# Designing a Minibinder Against a MarR-Type Domain

The target is an HTH marR-type domain-containing protein from Paenibacillaceae.

Target sequence: MVRSEHSQHELAIGYIMGMAYRKITALLQHRLKDYDITTEQWSVLHKIYNSDGLIQKEIADRTGKDKPTITRIIDLLESKGLVRKQAGERDRRSFVVFATERGRELICETLPIERGVNEEVKQLMDAEEYEKLVELLQRIHLQLGEESQNKG

Starting minibinder, the first template: MSREELERALRELARKLVRNGYNEAAEELFFLAYMLKQGDNDKRKAAYYSSQARRLVRDNPRLSREVDALIAAFRRIMQ

Modelled complex:
């Protein structure tokens, strides 16, 4: 069988992005080892911290995760005392999620650690390259697949 | 005041800032504390975090005095 010529010297973008992501999150997870929080839980808590209350749908949308996954993460964070749920007055099936004082303290205390990881990534390239990388990744996140849904 | 004592004081004040709704100022103090923990002597970085912490608590005179005192101590240690 002849190998595909267009694939022989180029890794698929998703594979490359996945390898890079796993390296970055493994480093962050190692540096967070004393805080009893996974990188996945940390990132959800950080989004809640940056917003004065989010409903589950908003968290799912901002993270790219499905609602069952977000519900499980929120339940874990709640069990650790890092967030609290508040039932919506108009919607019995949704909750507004807030960081607790403990959750806010955890985020504030660990932001320097997360910045240190980001600084190591930045040192692999110049500032302009880094800014462009972020822009392009955001374009993928926000725009991939939106056109097919809106062509109605 | 030793570096270790200053680090603890910065972290304690940062937690007090969180309790009083000054999350962004607390972040800046935790960055200063982390610099001490890591032995990071970058004076420009320290000046930036110090400046931001002072700006962010300016509307609260009591917290401003506490932040100013720890920043002054930080500057002496960084000399």
């Amino acid at each position: 069988m002849v190998r595909s010529e267009h694939s022989q010297h180029e890794l698929a973008i998703g594979y490359i992005m996945g390898m890079a992501y796993r390296k970055i999150t493994a480093l962050l997870q190692h540096r967070l080892k004393d805080y009893d929080i996974t990188t996945e839980q940390w990132s959800v808590l950080h989004k809640i911290y940056n917003s004065d209350g989010l409903i589950q749908k908003e968290i799912a949308d901002r993270t790219g995760k499905d609602k069952p996954t977000i519900t499980r993460i929120i339940d874990l964070l709640e069990s650790k005392g890092l967030v609290r749920k508040q039932a919506g007055e108009r919607d019995r099936r949704s909750f507004v999620v807030f960081a607790t004082e403990r959750g806010r303290e955890l985020i504030c205390e660990t932001l320097p650690i997360e910045r240190g990881v980001n600084e190591e990534v930045k040192q692999l390239m110049d500032a302009e390259e880094y800014e462009k990388l972020v822009e392009l990744l955001q374009r993928i996140h926000l725009q991939l697949g939106e056109e097919s849904q809106n062509k109605g | 005041m030793s570096r270790e004592e200053l680090e603890r004081a910065l972290r304690e004040l940062a937690r007090k800032l969180v309790r009083n709704g000054y999350n962004e100022a607390a972040e800046e103090l935790f960055f200063l504390a982390y610099m001490l923990k890591q032995g990071d002597n970058d004076k420009r970085k320290a000046a930036y975090y110090s400046s931001q912490a002072r700006r962010l608590v300016r509307d609260n005179p009591r917290l401003s005095r506490e932040v100013d005192a720890l920043i002054a101590a930080f500057r002496r240690i960084m000399q």

Every structure below, and every verdict on whether a change strengthens, weakens or preserves binding, is computed, not measured.

## Helix 1 of the binder

Problem: R11 sits on helix 1 of the binder. What happens if its long, positively charged side chain gives way to an aromatic one, R11Y?

Solution: The replacement is predicted to be highly damaging. In the template, R11 forms a salt bridge with the target's E109. In the mutant, the model no longer places Y11 reliably against the target. Tyrosine cannot supply the positive charge, but one mutant doesn't show whether that is the cause. The template stays as it was.

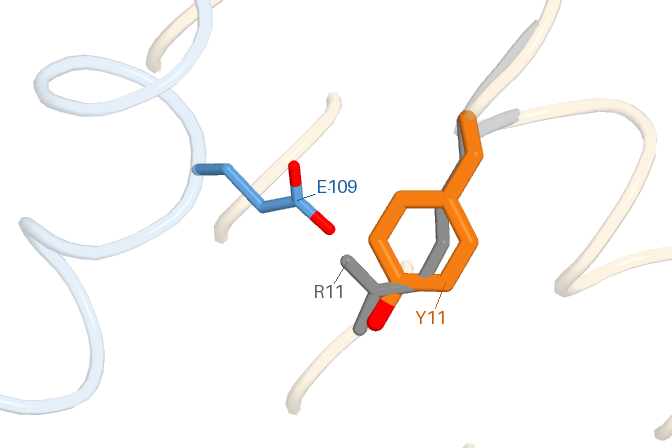
The R11Y replacement laid onto the earlier design's pose, near the target's E109, with the old side chain gray, the new one orange and the target residue blue. Each close-up shows one of several predicted models, with close polar atoms joined by dashes; only those that persist from model to model count as bonds in the text.

Problem: Further along helix 1 is N20. Does it matter if this side chain grows by one carbon but keeps its amide, N20Q?

Solution: The mutant scores above the template, a plain predicted gain. Yet neither N20 nor Q20 holds a steady contact with the target. The one new contact is elsewhere: the binder's V18 now rests against the target's R104. That may contribute, but the contacts don't really explain the gain. N20Q is carried forward into the new template.

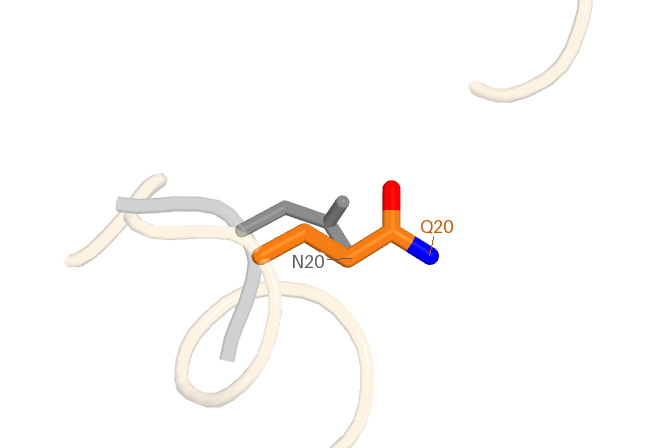
The N20Q replacement, with no target residue close enough to be drawn.

Problem: R15 is also on helix 1, one turn after R11. What should we expect if its charge is reversed, R15E?

Solution: By the model, this mutant is far less likely to bind. R15 lies against the target's E105 and forms a salt bridge with the target's E109. With E15 there, no dependable placement remains. The likely reason is repulsion: a negative side chain now faces two negative ones. The template keeps R15.

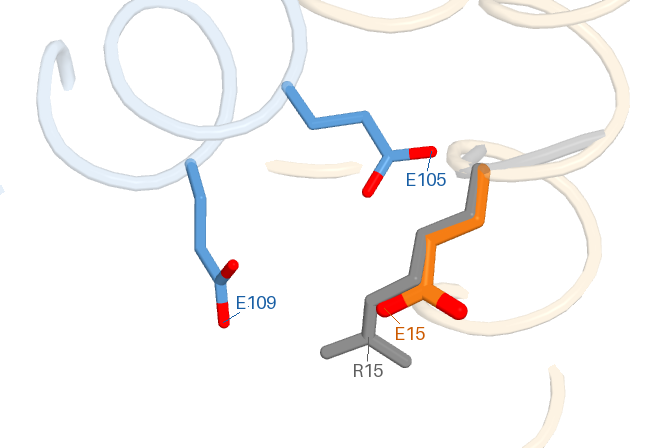
The R15E replacement laid onto the earlier design's pose, with the target's E105 and E109.

## Across the three helices

Problem: Now three replacements arrive together: R15G on helix 1, and E27D and F30L on helix 2. Can the interface absorb a missing side chain, a shortened acid and a lost aromatic ring at once?

Solution: It scores far below the template. Before the change, R15 engages the target's E105 and E109; E27 hydrogen-bonds to the target's Y49 and also touches C108 and L111; F30 lies against C108 and E109. None of the three new side chains is placed with confidence. Glycine has no side chain with which to meet the acids, which may be part of the trouble, but this mutant cannot divide the blame. All three replacements are dropped.

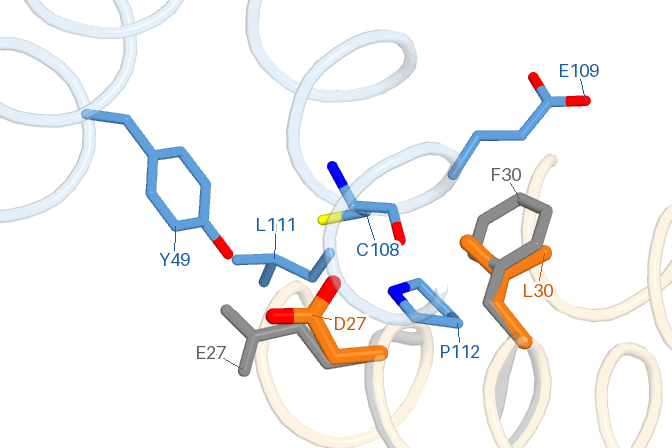
The E27D and F30L replacements laid onto the earlier design's pose, with the target's Y49, C108, E109, L111 and P112.

Problem: Another trio spans all three helices: R19E on helix 1, F30Y on helix 2 and Y49L on helix 3. What does the interface make of a reversed charge, an added hydroxyl and a lost one?

Solution: The trio is predicted to be severely damaging. In the template, R19 rests against the target's E101, F30 against C108 and E109, and the binder's own Y49 hydrogen-bonds to the target's R115. The mutant yields no trustworthy arrangement of the new side chains. An acid at 19 would sit near the target's acidic E101, a plausible source of repulsion, though the other two changes could matter as much. The template is unchanged.

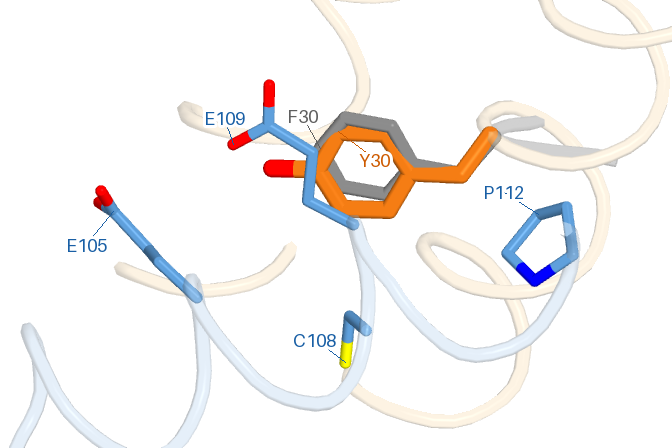
The F30Y replacement laid onto the earlier design's pose, with the target's E105, C108, E109 and P112.

Problem: Take position 19 by itself. If arginine becomes a shorter, neutral but still polar residue, R19N, is polarity enough?

Solution: Not by the score, which puts the mutant plainly below the template. The pose holds, and N19 even gains a hydrogen bond to the target's E101 while still resting against it. What is missing is the positive charge, and beside an acidic residue that probably costs more than the new hydrogen bond returns. R19 stays.

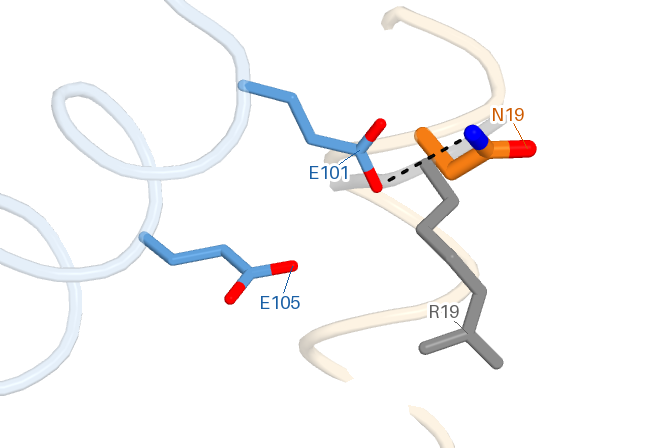
The R19N replacement with the target's E101 and E105.

## Position 27 on helix 2

Problem: Three replacements come together again: S2T in the leading loop, R8K on helix 1 and E27V on helix 2. The first two are conservative, while the third swaps an acid for a small greasy side chain. Where does the balance fall?

Solution: The mutant is superior by the score, a plain predicted gain. Positions 2 and 8 have no steady target contact before or after. At 27, the hydrogen bond to the target's Y49 is lost, while contact with the target's C108 and L111 remains. The binder's F30 gains contact with P112, but F31 lets go of L111 and the binder's Y49 loses its hydrogen bond to R115. A greasy valine plausibly suits C108 and L111, yet the gain belongs to the trio, not to E27V alone. All three are carried forward.

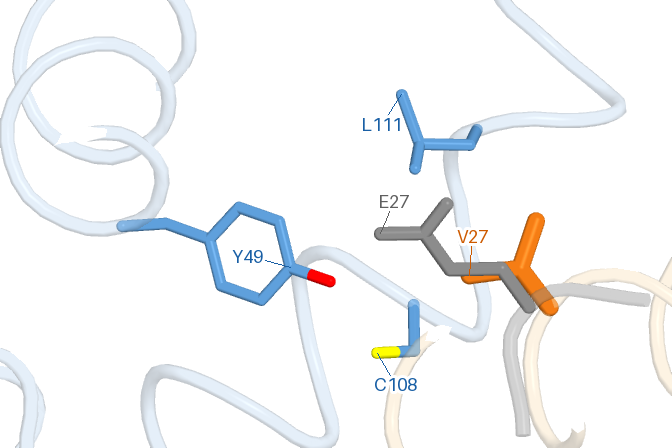
The E27V replacement with the target's Y49, C108 and L111.

Problem: If a greasy side chain is now in place at 27, is a slightly larger one just as good, V27L?

Solution: No: the predicted loss is large. V27 touches the target's C108 and L111, whereas L27 has no pose the model trusts. Leucine is as greasy as valine, so greasiness alone doesn't secure this position. The different shape may fit poorly, but the contacts don't explain so steep a fall. V27 remains in the template.

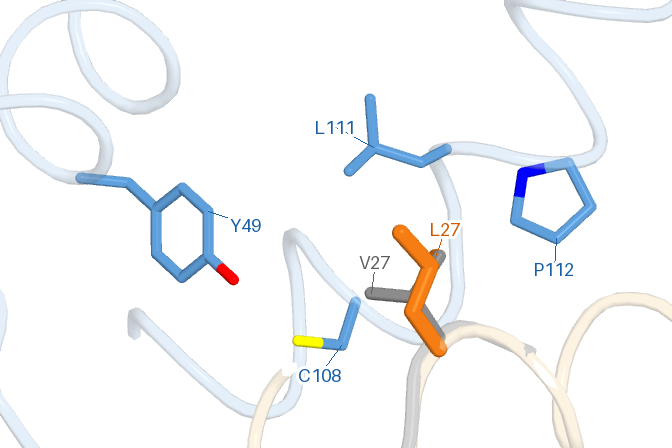
The V27L replacement with the target's Y49, C108, L111 and P112.

Problem: What about a long side chain that ends in a positive charge, V27K? Can it reach more of the target, and would that help?

Solution: It reaches more, yet it is plainly less likely to bind, by the model. K27 keeps the contacts with C108 and L111 and adds a hydrogen bond and further contact with the target's Y49. The binder's F31 regains L111, but F30 loses P112. Placing a charge beside greasy neighbors may cost more than the added contacts return. Lysine is longer than leucine yet falls less far, so length alone cannot be the rule here. The template keeps valine.

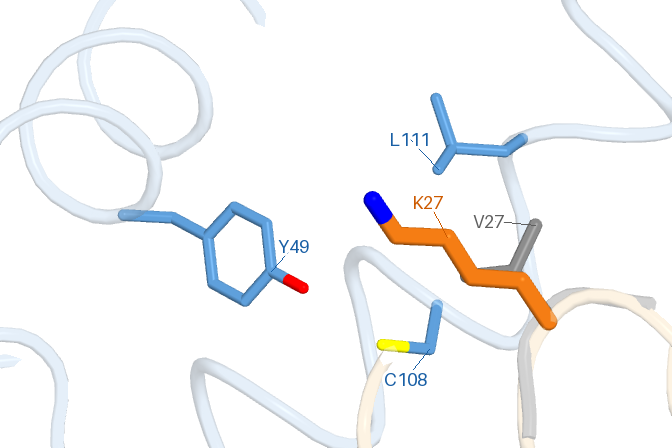
The V27K replacement with the target's Y49, C108 and L111.

## Where helices 1 and 2 share the work

Problem: Consider R15P on helix 1 together with N23V and F30Y on helix 2. Can the binder take a proline within a helix while two of its contact residues also change?

Solution: The mutant scores far below the template. R15 had been meeting the target's E105 and E109, N23 had been touching C108, and F30 had been resting against C108, E109 and P112. None of the replacements is confidently placed. Proline tends to disrupt a helix and also removes the charge of R15, so it is a reasonable suspect, but the trio hides each member's share. Nothing is carried forward.

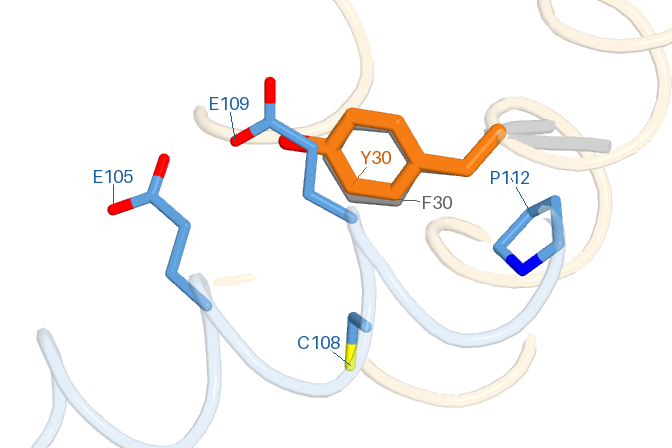
The F30Y replacement with the target's E105, C108, E109 and P112.

Problem: Suppose the changes look gentler: R11K keeps a charge, R15Q keeps a polar group and F30W keeps an aromatic ring. Is this trio mild enough?

Solution: It is predicted to be strongly damaging. The template's salt bridges from R11 and R15 to the target's E109 are no longer reliably modelled, nor is the contact of residue 30 with C108, E109 and P112. Glutamine's lack of charge is one possible reason, and tryptophan's bulk another; the mutant doesn't separate them. The template stands.

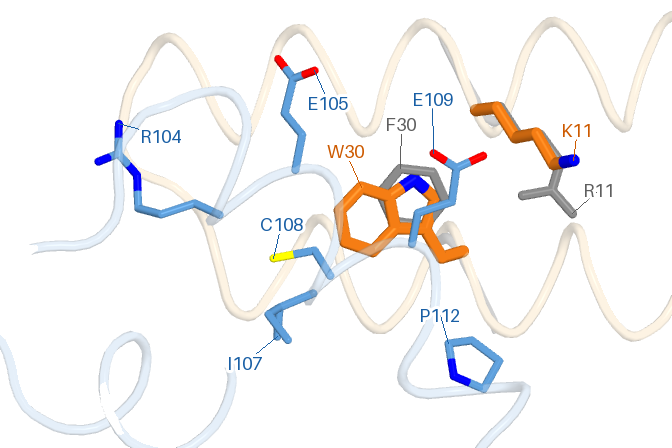
The F30W and R11K replacements laid onto the earlier design's pose, with the target's R104, E105, I107, C108, E109 and P112.

Problem: R11Y returns, this time on a template that carries S2T, R8K, N20Q and E27V. Should the answer be the same as before?

Solution: This time the replacement is predicted to be tolerated, scoring about level with the template. The salt bridge between R11 and the target's E109 is gone, but Y11 now lies against E109, and the binder's R19 gains a salt bridge with E105. That new charge pairing may offset the lost one. The verdict at 11 therefore depends on the rest of the design. With no gain to keep, R11 stays.

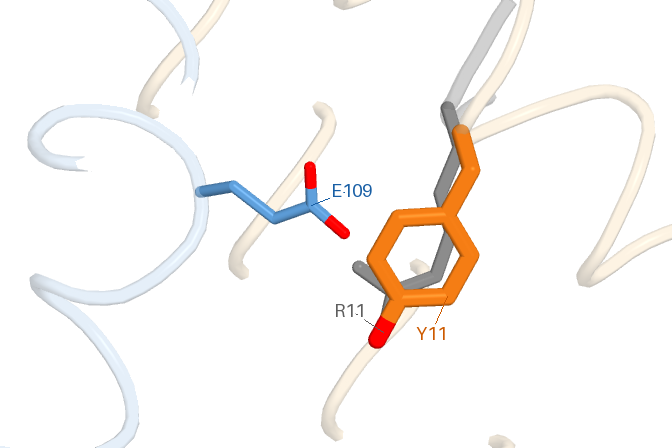
The R11Y replacement with the target's E109.

Problem: V18 is a small greasy residue on helix 1. What if it becomes an acid, V18E?

Solution: A large predicted loss follows. V18 rests against the target's R104, E105 and C108, and E18 finds no credible place there. The target's R104 might have welcomed an acid, but E105 would repel it, and a charge is a poor match for C108. Repulsion is the likelier story, though it remains an inference. Valine is retained.

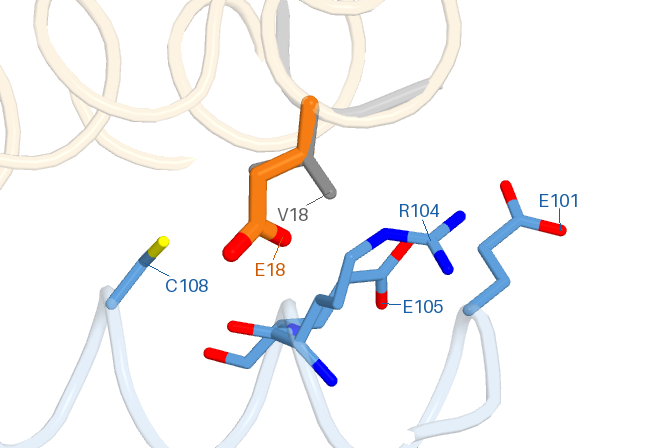
The V18E replacement laid onto the earlier design's pose, with the target's E101, R104, E105 and C108.

Problem: Now make three contact positions greasy or bulkier: R19F on helix 1, with F30W and Y34I on helix 2. Does more hydrophobic surface help?

Solution: The mutant is far inferior by the score. In the template, R19 touches the target's E101, F30 touches C108, E109 and P112, and Y34 touches P112 and I113. No confident version of these contacts survives. Phenylalanine cannot offer the acid a positive charge, which may hurt, but the loss is shared among three changes. All are left behind.

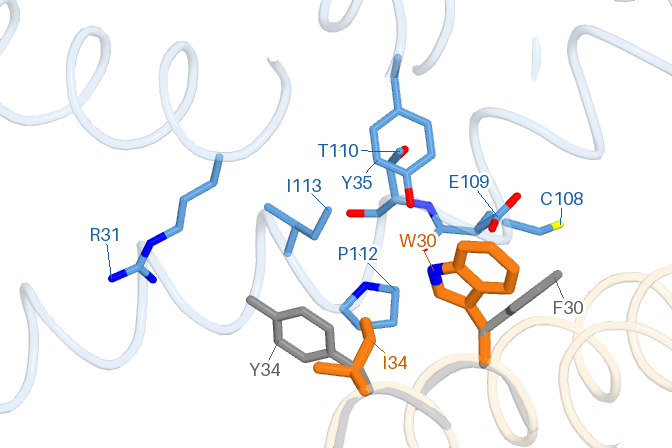
The F30W and Y34I replacements laid onto the earlier design's pose, with the target's R31, Y35, C108, E109, T110, P112 and I113.

Problem: Return to position 19 with a replacement that preserves the charge, R19K. Is arginine itself required?

Solution: Apparently not: the mutant scores level with the template. K19 rests against the target's E101 just as R19 does. Both side chains are positive, which probably explains why one can stand in for the other. Since nothing is gained, the template keeps arginine.

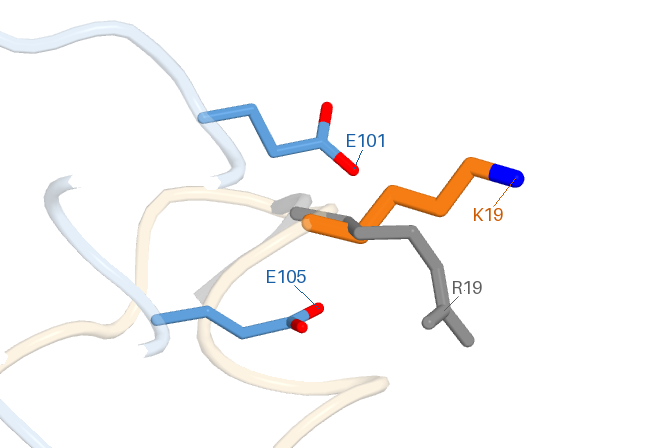
The R19K replacement with the target's E101 and E105.

## Helix 2 and its neighbors

Problem: N23 lies near the start of helix 2. Would a large aromatic ring serve better than a small polar group, N23F?

Solution: The replacement is predicted to be damaging, by a plain margin. N23 touches the target's C108, while F23 gives that up and rests against the target's R104 instead. A greasy ring offers little to a charged arginine's need for a polar partner, which may be why the exchange is a poor one. N23 stays.

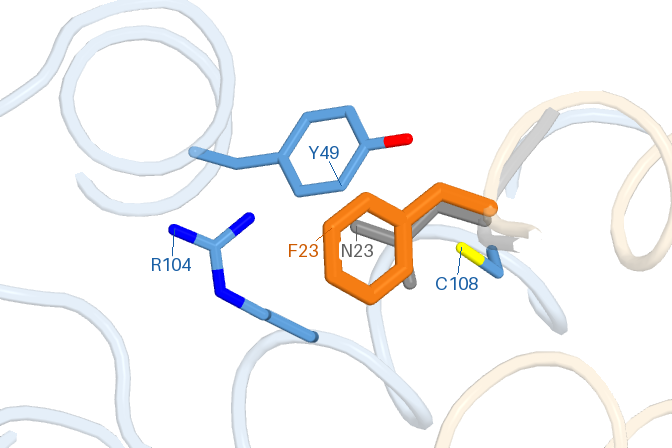
The N23F replacement with the target's Y49, R104 and C108.

Problem: Three more changes come as a set: V27S and F31E on helix 2, and K45P on helix 3. Can the interface take two losses of greasy surface and a proline?

Solution: By the model, this mutant is far less likely to bind. V27 had been touching the target's C108 and L111, F31 had been touching P112 and R115, and K45 had been forming a salt bridge with E119. The new residues have no assured positions. Serine and glutamate are poor substitutes for greasy side chains, and proline is a risk in a helix, but no one change can be singled out. The template is untouched.

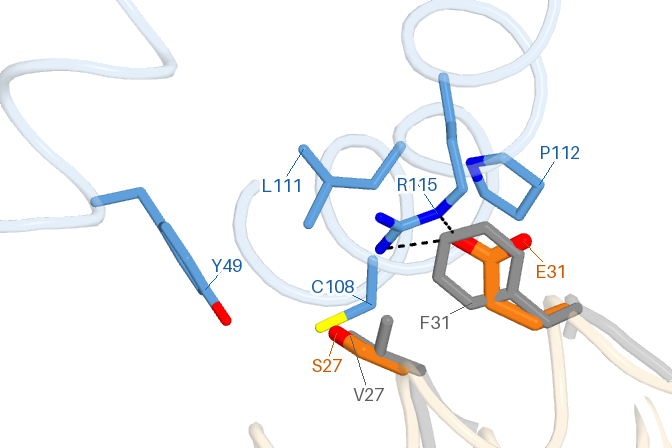
The F31E and V27S replacements with the target's Y49, C108, L111, P112 and R115.

Problem: At position 23, what if the size barely changes but the side chain becomes negatively charged, N23D?

Solution: The replacement is predicted to be advantageous, a plain gain. D23 keeps contact with the target's C108, adds a hydrogen bond and contact with Y49, and forms a salt bridge with R104. Nearby, the backbone of the binder's V18 hydrogen-bonds to R104, and R19 gains a salt bridge with E105. An acid facing a basic arginine is a natural match and the likeliest reason. N23D joins the template.

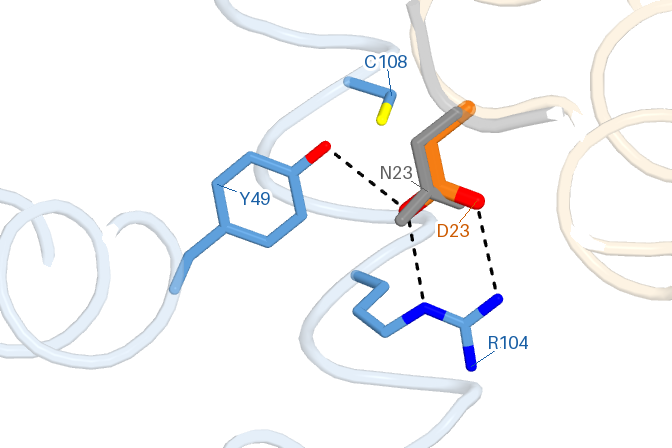
The N23D replacement with the target's Y49, R104 and C108.

Problem: Finally, let V18 grow by one carbon while remaining greasy, V18I. Is there room for it?

Solution: There seems to be, since the predicted outcome is neutral. I18 repeats all of V18's contacts: its backbone hydrogen bond to the target's R104, and its contact with R104, E105 and C108. Elsewhere, R19 loses its salt bridge with E105, D23 its contact with C108, and F30 its contact with P112. Why these losses leave the score level, the contacts don't say. The template keeps V18.

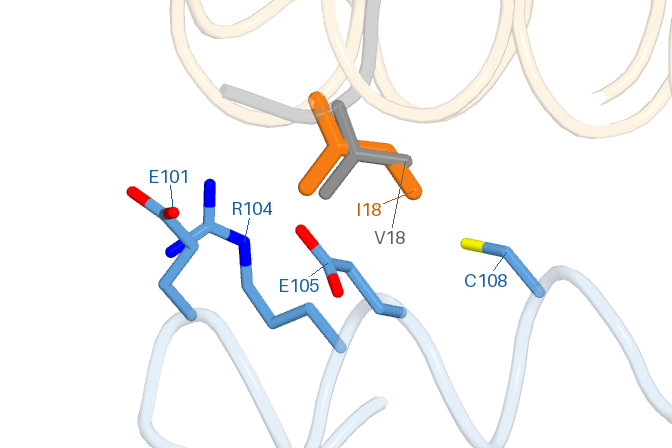
The V18I replacement with the target's E101, R104, E105 and C108.

## The finished design

The best design is therefore the template with N23D, which also carries S2T, R8K, N20Q and E27V. It scores far above the starting binder, a large predicted gain.

Final minibinder: MTREELEKALRELARKLVRQGYDEAAVELFFLAYMLKQGDNDKRKAAYYSSQARRLVRDNPRLSREVDALIAAFRRIMQ

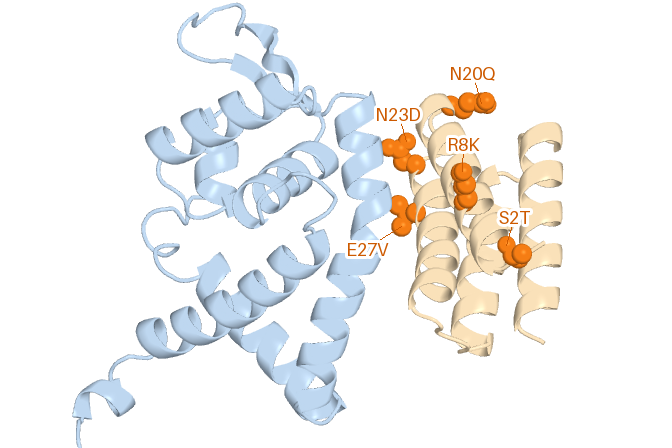
The whole final complex, with the target pale blue, the binder pale orange and the side chains that differ from the start shown as orange spheres.

## What this target wants from a binder

The predictions favor positive side chains on helix 1, facing the target's acidic E101, E105 and E109. R15 is the clearest case: reversing its charge is heavily damaging, and its other replacements fail too, though only in company. Position 19 accepts arginine or lysine, while neutral asparagine scores lower. Position 11 is less settled: tyrosine is damaging in the first template and tolerated in a later one, and lysine is never tried there alone.

Between these charges, position 18 favors a modest greasy side chain. Valine and isoleucine score alike, and glutamate is strongly disfavored.

On helix 2, position 23 favors an acid that can pair with the target's R104. Aspartate scores above asparagine, and phenylalanine below it. At 27, valine is the best choice found, near C108 and L111. Leucine and lysine both score lower alone, but valine's own arrival comes with two other changes, so its separate worth is unproven.

The aromatic residues F30, F31 and Y34 cover the stretch from C108 to R115, including P112 and I113. Keeping them is the cautious choice: every mutant that alters one fails, but always with other changes present. Q20 is a reminder that a predicted gain can come without any steady contact of its own.

What should a designer avoid? Chiefly, acids facing the target's E105 and E109. Prolines within the binder's helices also look unwise, though here they appear only in combinations. The broad lesson is to match charge with opposite charge, keep greasy contacts greasy, and retest a replacement when its surroundings change.